Interviewer: The target is the Macro domain of human protein mono-ADP-ribosyltransferase PARP9.

Target sequence: LQVFRKMLTPRIELSVWKDDLTTHAVDAVVNAANEDLLHGGGLALALVKAGGFEIQEESKQFVARYGKVSAGEIAVTGAGRLPCKQIIHAVGPRWMEWDKQGCTGKLQRAIVSILNYVIYKNTHIKTVAIPALSSGIFQFPLNLCTKTIVETIRVSLQGKPMMSNLKEIHLVSNEDPTVAAFKAASEFIL

Starting minibinder sequence: MSKYAEKLADALINILKALFKSGKYSSDELYKAFNDAFEILYSVALALVKKGLISKEDAFDGVFKFFEDFDKLTKTKEFKELEKQ

Structure prediction before any mutation:
């Protein structure tokens, strides 16, 4: 169920969806990952159960080769049996009340990392779905999380020449409060 | 017969539950213990598969059971209250 849409550029549409990310039809799905890429709960576990354990095996191989994935960074794996082509494992910050700006900066960096990948590094990705990174177990306040994500997308796409095939950015959750927060942030900022 | 990975998973979950019930550990420490327990389970399961003692399918079943059992623990009211601290 799409509850918001708007063209951010002449070529790129942002939309907000209430849907199950494990079946959402896009080229790349973003996982809300931890630094170890250990997909043992929440959205990450749902993705591995739906797509197959090979997602966890590839994630372990990534960490073995390149080390842990810091907050603000990403790792990419195949998608197993998921309908998407790739999973982008993005690590958002753990919320720290005494360092709100640092946490916000790390979430911004995670979004920029996702966008840089789909715009510049894998030009076969036309559609990407992004969840509310850090808003669950990592305790980032939901309204600030969704506002930061939407604002970072808006700023990142502003004024740039579009040399990519990216056409759609989907903000996706299966939880009503999160969908409402994404929709409100999108309406306010866009 | 070939449920060795599930038996190890059950033993590791019981340890995590005991750590949780002790009241002595933060949620961060419990998540770290979970990560360590996964590494043990994965390493043993992989070794057993390489030696032909269990199938890959049996190993995956054990790991998924381990993930599901811990996920259930983290969804309890008591665990959620611990995470707020």
């Amino acid at each position: 169920l799409q509850v918001f849409r708007k063209m951010l550029t002449p070529r790129i549409e942002l939309s907000v969806w209430k849907d199950d990310l494990t079946t959402h039809a896009v080229d790349a799905v973003v996982n809300a990952a931890n630094e170890d890429l250990l997909h043992g709960g929440g959205l990450a576990l749902a993705l591995v159960k739906a797509g197959g354990f090979e997602i966890q095996e590839e994630s372990k191989q990534f960490v073995a080769r390149y080390g842990k994935v810091s907050a603000g960074e990403i790792a990419v794996t195949g998608a197993g049996r998921l309908p998407c082509k790739q999973i982008i494992h993005a690590v958002g910050p753990r919320w720290m009340e005494w360092d709100k700006q640092g946490c916000t900066g790390k979430l911004q960096r995670a979004i920029v990392s996702i966008l840089n990948y789909v715009i510049y590094k894998n030009t076969h990705i036309k559609t990407v779905a992004i969840p509310a990174l850090s808003s669950g177990i990592f305790q980032f306040p939901l309204n600030l999380c969704t506002k930061t994500i939407v604002e970072t997308i808006r700023v990142s796409l502003q004024g740039k020449p579009m040399m990519s095939n990216l056409k759609e950015i989907h903000l996706v959750s299966n939880e009503d409060p999160t969908v409402a927060a994404f929709k409100a942030a999108s309406e306010f900022i866009l | 017969m070939s449920k060795y990975a599930e038996k190890l998973a059950d033993a590791l979950i019981n340890i995590l539950k005991a750590l949780f019930k002790s009241g002595k550990y933060s949620s961060d420490e419990l998540y770290k213990a979970f990560n360590d327990a996964f590494e043990i389970l994965y390493s043993v399961a992989l070794a057993l598969v390489k030696k032909g003692l269990i199938s890959k399918e049996d190993a995956f079943d054990g790991v998924f059971k381990f993930f599901e059992d811990f996920d259930k623990l983290t969804k309890t009211k008591e665990f959620k209250e611990l995470e707020k601290q």

Every structure and binding outcome here is computed rather than measured.

Does the first design, with binder Phe60 to Arg and Val63 to Leu, improve binding?

Designer: No, predicted binding is about the same, so the start remains the parent sequence. Both positions still lie against target Phe53, and Arg60 adds a salt bridge to target Glu57. Elsewhere, binder Tyr31 reaches target Ile137 while binder Tyr42 leaves Phe53, so gains and losses may cancel.

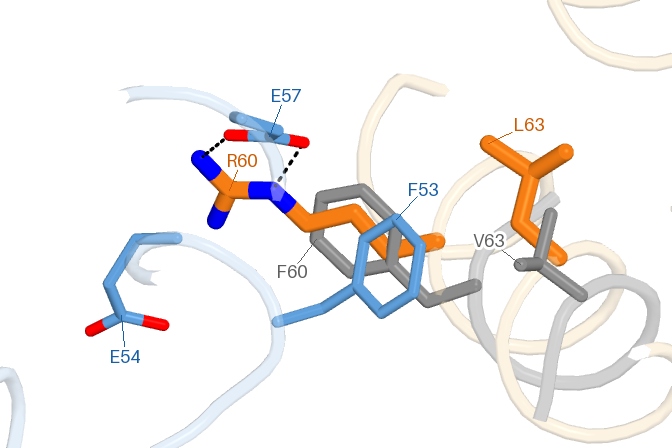
Binder Phe60 to Arg and Val63 to Leu, with old side chains gray, new ones orange, and target Phe53, Glu54 and Glu57 blue. Only one of the repeated predictions is pictured each time, with dashes for its possible hydrogen bonds; a bond that most other predictions lack is treated as absent in the text.

Interviewer: Does binder Phe34 to Ala with Val63 to Trp favour or disfavour binding?

Designer: The pair is predicted to disfavour it and is dropped. In the parent sequence, Phe34 rests on target Leu38 and Gly40, and Val63 on target Phe53. The new design cannot be placed reliably. Alanine may leave a gap, or tryptophan may crowd the interface, but their effects cannot be separated.

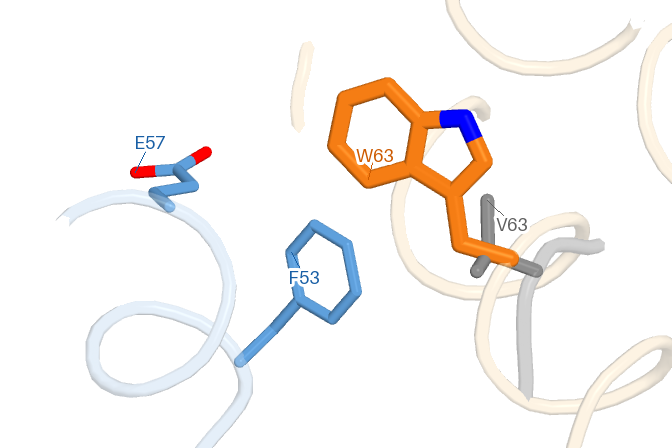
Binder Val63 to Trp, with target Phe53 and Glu57.

Interviewer: How do binder Ser43 to Asn, Ser55 to Thr and Val63 to Phe affect the bound state?

Designer: The modelled bound state is slightly stabilised, and all three enter the parent sequence. Positions 43 and 55 have no lasting target contact before or after. Phe63 meets target Phe53, as valine does. Pairing two aromatic rings could improve the fit, although that mutation is not tested alone.

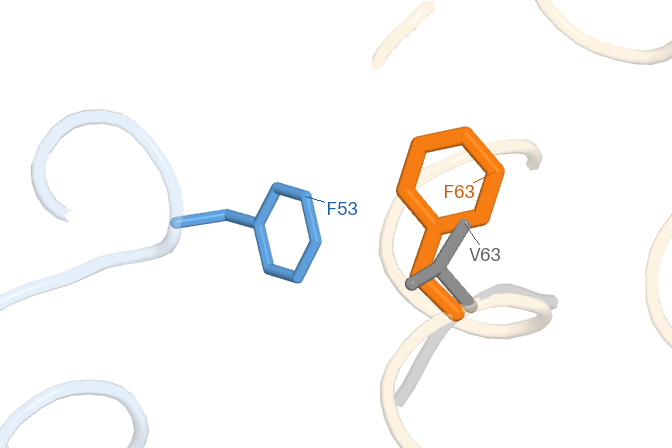
Binder Val63 to Phe, with target Phe53.

Interviewer: Is binder Glu68 to Trp with Asp71 to Gln an improvement?

Designer: No, it is a large predicted regression, and neither is kept. On the parent sequence's third helix, Glu68 forms a salt bridge with target Lys49, and Asp71 sits against target Gly41 and Leu45. No dependable complex emerges after the change. Removing both negative charges may be costly, as may the bulk of tryptophan.

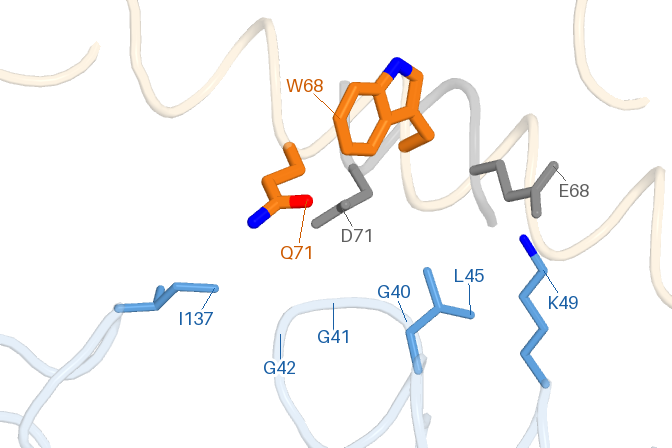
Binder Glu68 to Trp and Asp71 to Gln, with target Gly40, Gly41, Gly42, Leu45, Lys49 and Ile137.

Interviewer: Does binder Tyr42 to Trp favour binding?

Designer: It strongly disfavours predicted binding, so tyrosine stays. Tyr42, on the second helix, leans on target Lys60, whereas with tryptophan the binder's placement becomes uncertain. The larger double ring may not fit beside that target helix.

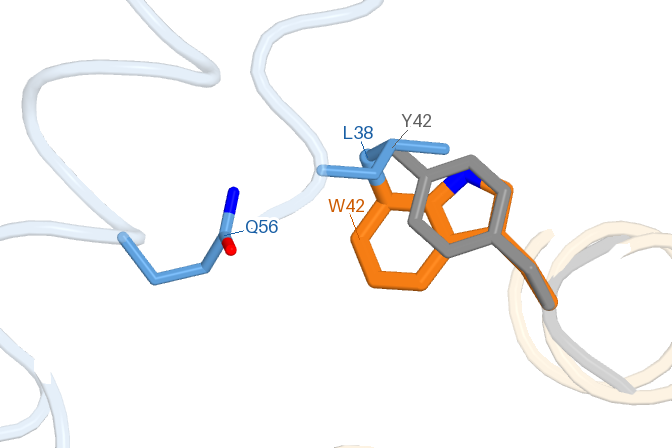
Binder Tyr42 to Trp, with the old binder overlaid on the new pose and target Leu38 and Gln56 drawn.

Interviewer: What does binder Phe63 to Tyr do to the bound state?

Designer: It probably destabilises the modelled complex, and Phe63 is retained. Either ring contacts target Phe53. Binder Tyr42 gains a hydrogen bond to target Glu57 but leaves target Lys60, and binder Asn35 and Phe38 lose their packing against target Leu38. Accommodating the extra hydroxyl may disturb the neighbouring helix's fit.

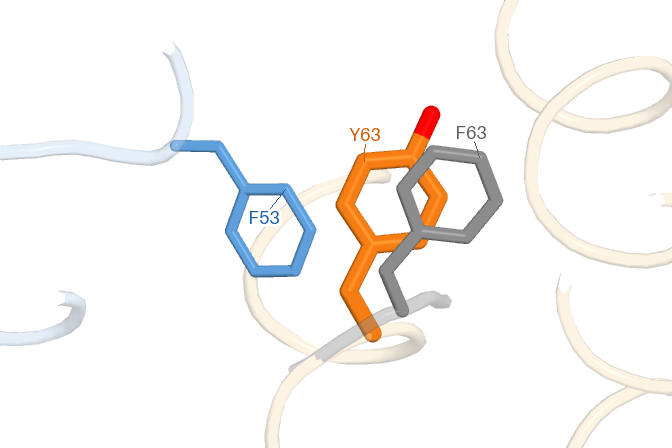
Binder Phe63 to Tyr, with target Phe53.

Interviewer: Does binder Glu83 to Leu improve binding?

Designer: Yes, it is a predicted improvement and joins the parent sequence. Glutamate, on the fourth helix, only grazes target Ile137 and Gln139, while leucine settles against both. A nonpolar side chain plausibly suits that loop's isoleucine better. Binder Asp71 also gains a hydrogen bond to the backbone of target Gly42, and binder Asn35 now packs against target Asp36.

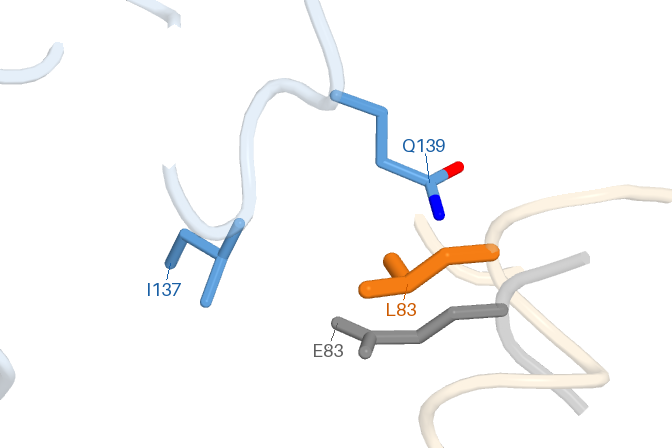
Binder Glu83 to Leu, with target Ile137 and Gln139.

Interviewer: Is binding favoured or disfavoured by binder Tyr31 to Met?

Designer: It is predicted to be disfavoured, so Tyr31 remains. Tyrosine brushes target Arg94 and Ile137, and methionine just reaches target Asn34. Binder Thr74 gains contact with Ile137, and binder Lys80 gains a backbone hydrogen bond to target Gln139. These contacts do not explain the decline.

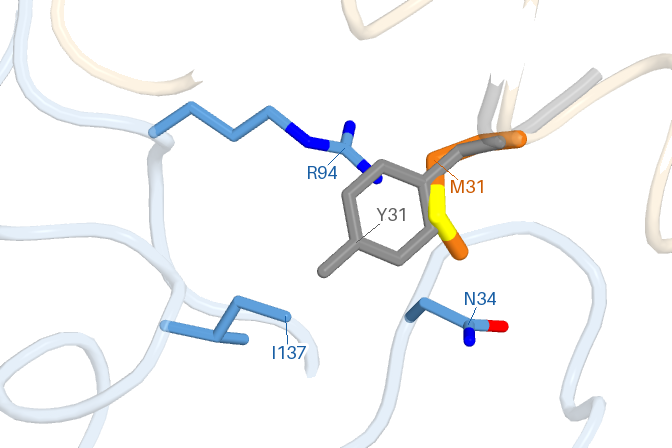
Binder Tyr31 to Met, with target Asn34, Arg94 and Ile137.

Interviewer: How would you characterise the impact of binder Asp71 to Glu?

Designer: The computed stability of the bound state is essentially unaltered, and the parent sequence keeps Asp71. Both acids touch target Gly41 and hydrogen bond to the backbone of target Gly42, which suggests that either length can serve this loop. Glutamate loses contact with target Leu45. Elsewhere, packing appears between binder Glu68 and target Lys49 and disappears between binder Asn35 and target Asp36.

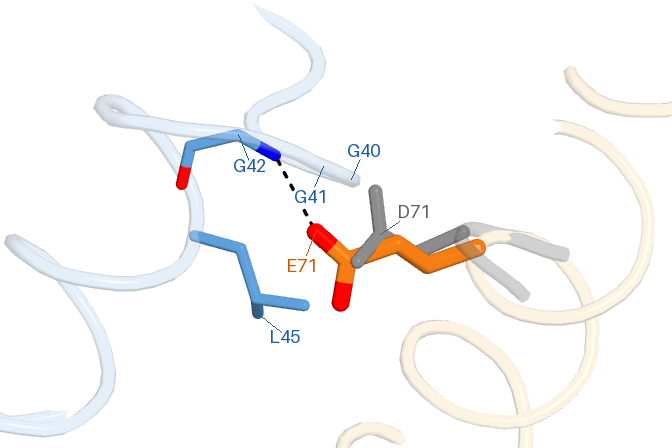
Binder Asp71 to Glu, with target Gly40, Gly41, Gly42 and Leu45.

Interviewer: Does binder Phe60 to Tyr represent an improvement?

Designer: Yes, predicted binding improves, and the mutation is carried forward. Phenylalanine lies against target Phe53 and Glu57. Tyrosine keeps the ring contact with Phe53 and makes a hydrogen bond to Glu57. The likely benefit is a polar partner for the acid at no cost to aromatic packing.

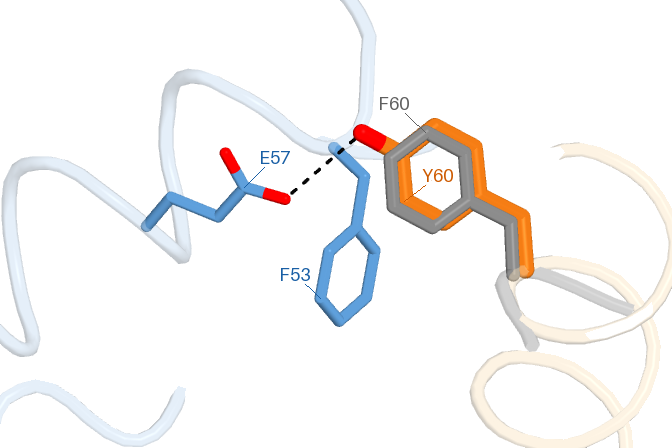
Binder Phe60 to Tyr, with target Phe53 and Glu57.

Interviewer: Does binder Phe64 to Asp favour or disfavour binding?

Designer: It heavily disfavours predicted binding and is discarded. Phe64 covers target Val48, Lys49 and Phe53, and the aspartate design has no trustworthy bound arrangement. A short, charged side chain is presumably a poor substitute on this largely nonpolar patch, even with a lysine nearby.

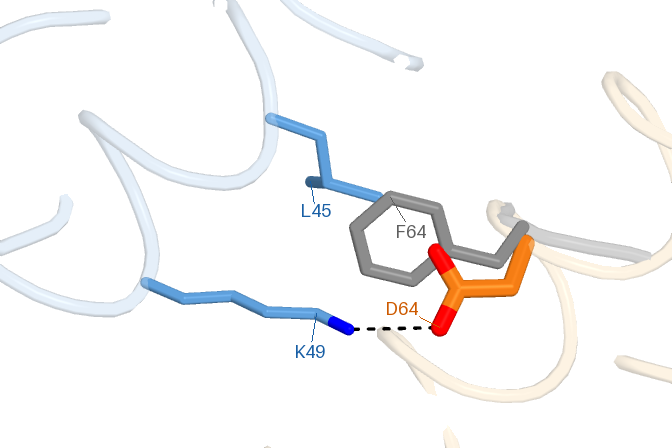
Binder Phe64 to Asp, with the old binder overlaid on the new pose and target Leu45 and Lys49 drawn.

Interviewer: How does the bound state respond to binder Lys17 to Leu and Asn35 to Val?

Designer: It is predicted to be stabilised, and both mutations enter the parent sequence. Position 17, on the first helix, has no persistent target contact either way. Asn35 hydrogen bonds to target Asp36 and touches target Leu38; valine gives up that bond and nestles against both. Binder Tyr31 now rests on target Asn34 and hydrogen bonds to it and to Asp36. Valine may let the tyrosine settle there, but an indirect contribution from Leu17 cannot be excluded.

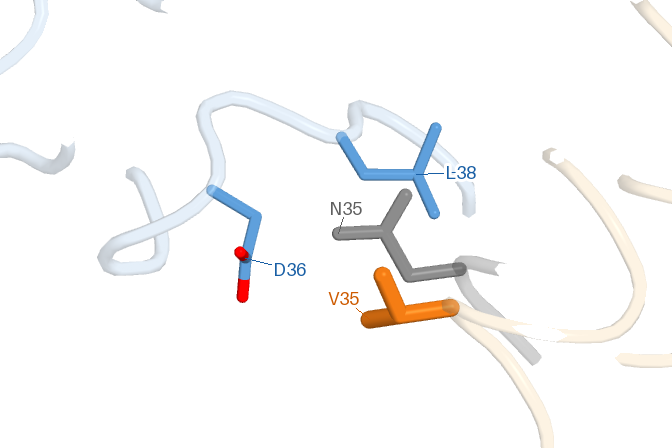
Binder Asn35 to Val, with target Asp36 and Leu38.

Interviewer: Is binder Lys7 to Asn an improvement?

Designer: No, predicted binding is neither better nor worse, so Lys7 stays. Neither side chain consistently reaches the target from the first helix, which probably explains the indifference.

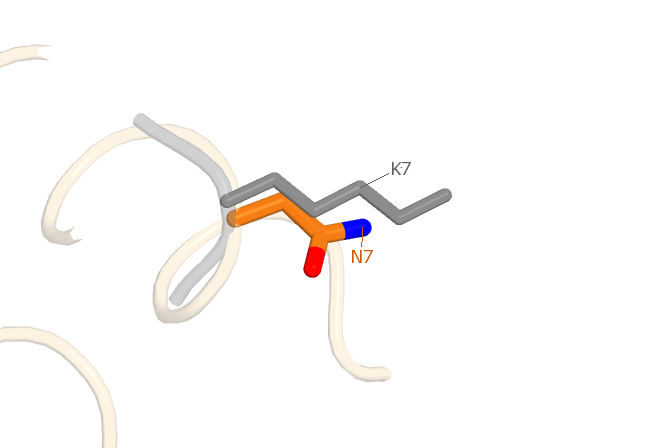
Binder Lys7 to Asn, with no target residue near enough to draw.

Interviewer: Do binder Tyr42 to Gln, Phe64 to Val and Asp71 to Tyr together favour binding?

Designer: They are predicted to disfavour it severely, and none is kept. In the parent sequence, Tyr42 engages target Glu57 and Lys60, Phe64 covers target Val48, Lys49 and Phe53, and Asp71 meets target Gly41, Gly42 and Leu45. The new complex is too uncertain for its contacts to be read. Losing two rings and replacing a small acid with a bulky residue could each contribute.

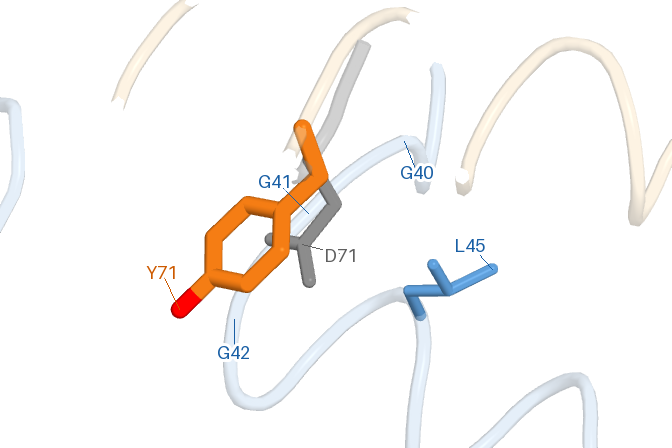
Binder Asp71 to Tyr, with target Gly40, Gly41, Gly42 and Leu45.

Interviewer: Which design is best overall?

Designer: It is the one carrying binder Lys17 to Leu, Asn35 to Val, Ser43 to Asn, Ser55 to Thr, Phe60 to Tyr, Val63 to Phe and Glu83 to Leu. Its predicted binding is far better than the start's, and its interface is modelled with confidence.

Final sequence: MSKYAEKLADALINILLALFKSGKYSSDELYKAFVDAFEILYNVALALVKKGLITKEDAYDGFFKFFEDFDKLTKTKEFKELLKQ

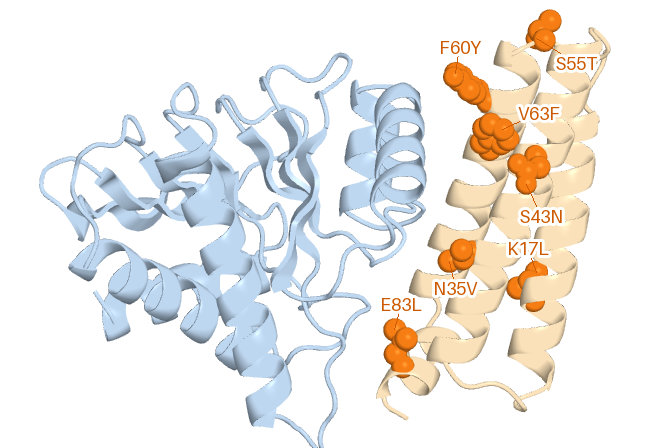
The whole final complex, with the target pale blue, the binder pale orange, and side chains that differ from the start as orange spheres.

Interviewer: What does this target want from a binder?

Designer: The predictions favour an aromatic core on the binder's second and third helices. Binder Phe34, Phe38 and Phe67 cover target Leu38, while binder Phe38, Tyr60, Phe63, Phe64 and Phe67 surround target Phe53.

Around that core, they favour tyrosines with polar partners: binder Tyr42 and Tyr60 for target Glu57, and binder Tyr31 for target Asn34 and Asp36. Binder Glu39 and Glu68 pair with target Lys60 and Lys49, respectively, and either acid at binder position 71 suits the backbone of target Gly42. Nonpolar side chains fit at binder position 83, where leucine meets target Ile137, and possibly 35, where valine meets target Leu38. The roles of binder Phe38, Glu39 and Phe67 rest on modelled contacts alone.

On the binder, the predictions argue against aspartate at 64, tryptophan at 42, methionine at 31 and probably tyrosine at 63. They also disfavour shrinking Phe34 while putting tryptophan at 63, or replacing the acids at 68 and 71 with tryptophan and glutamine, though those warnings apply to the combinations.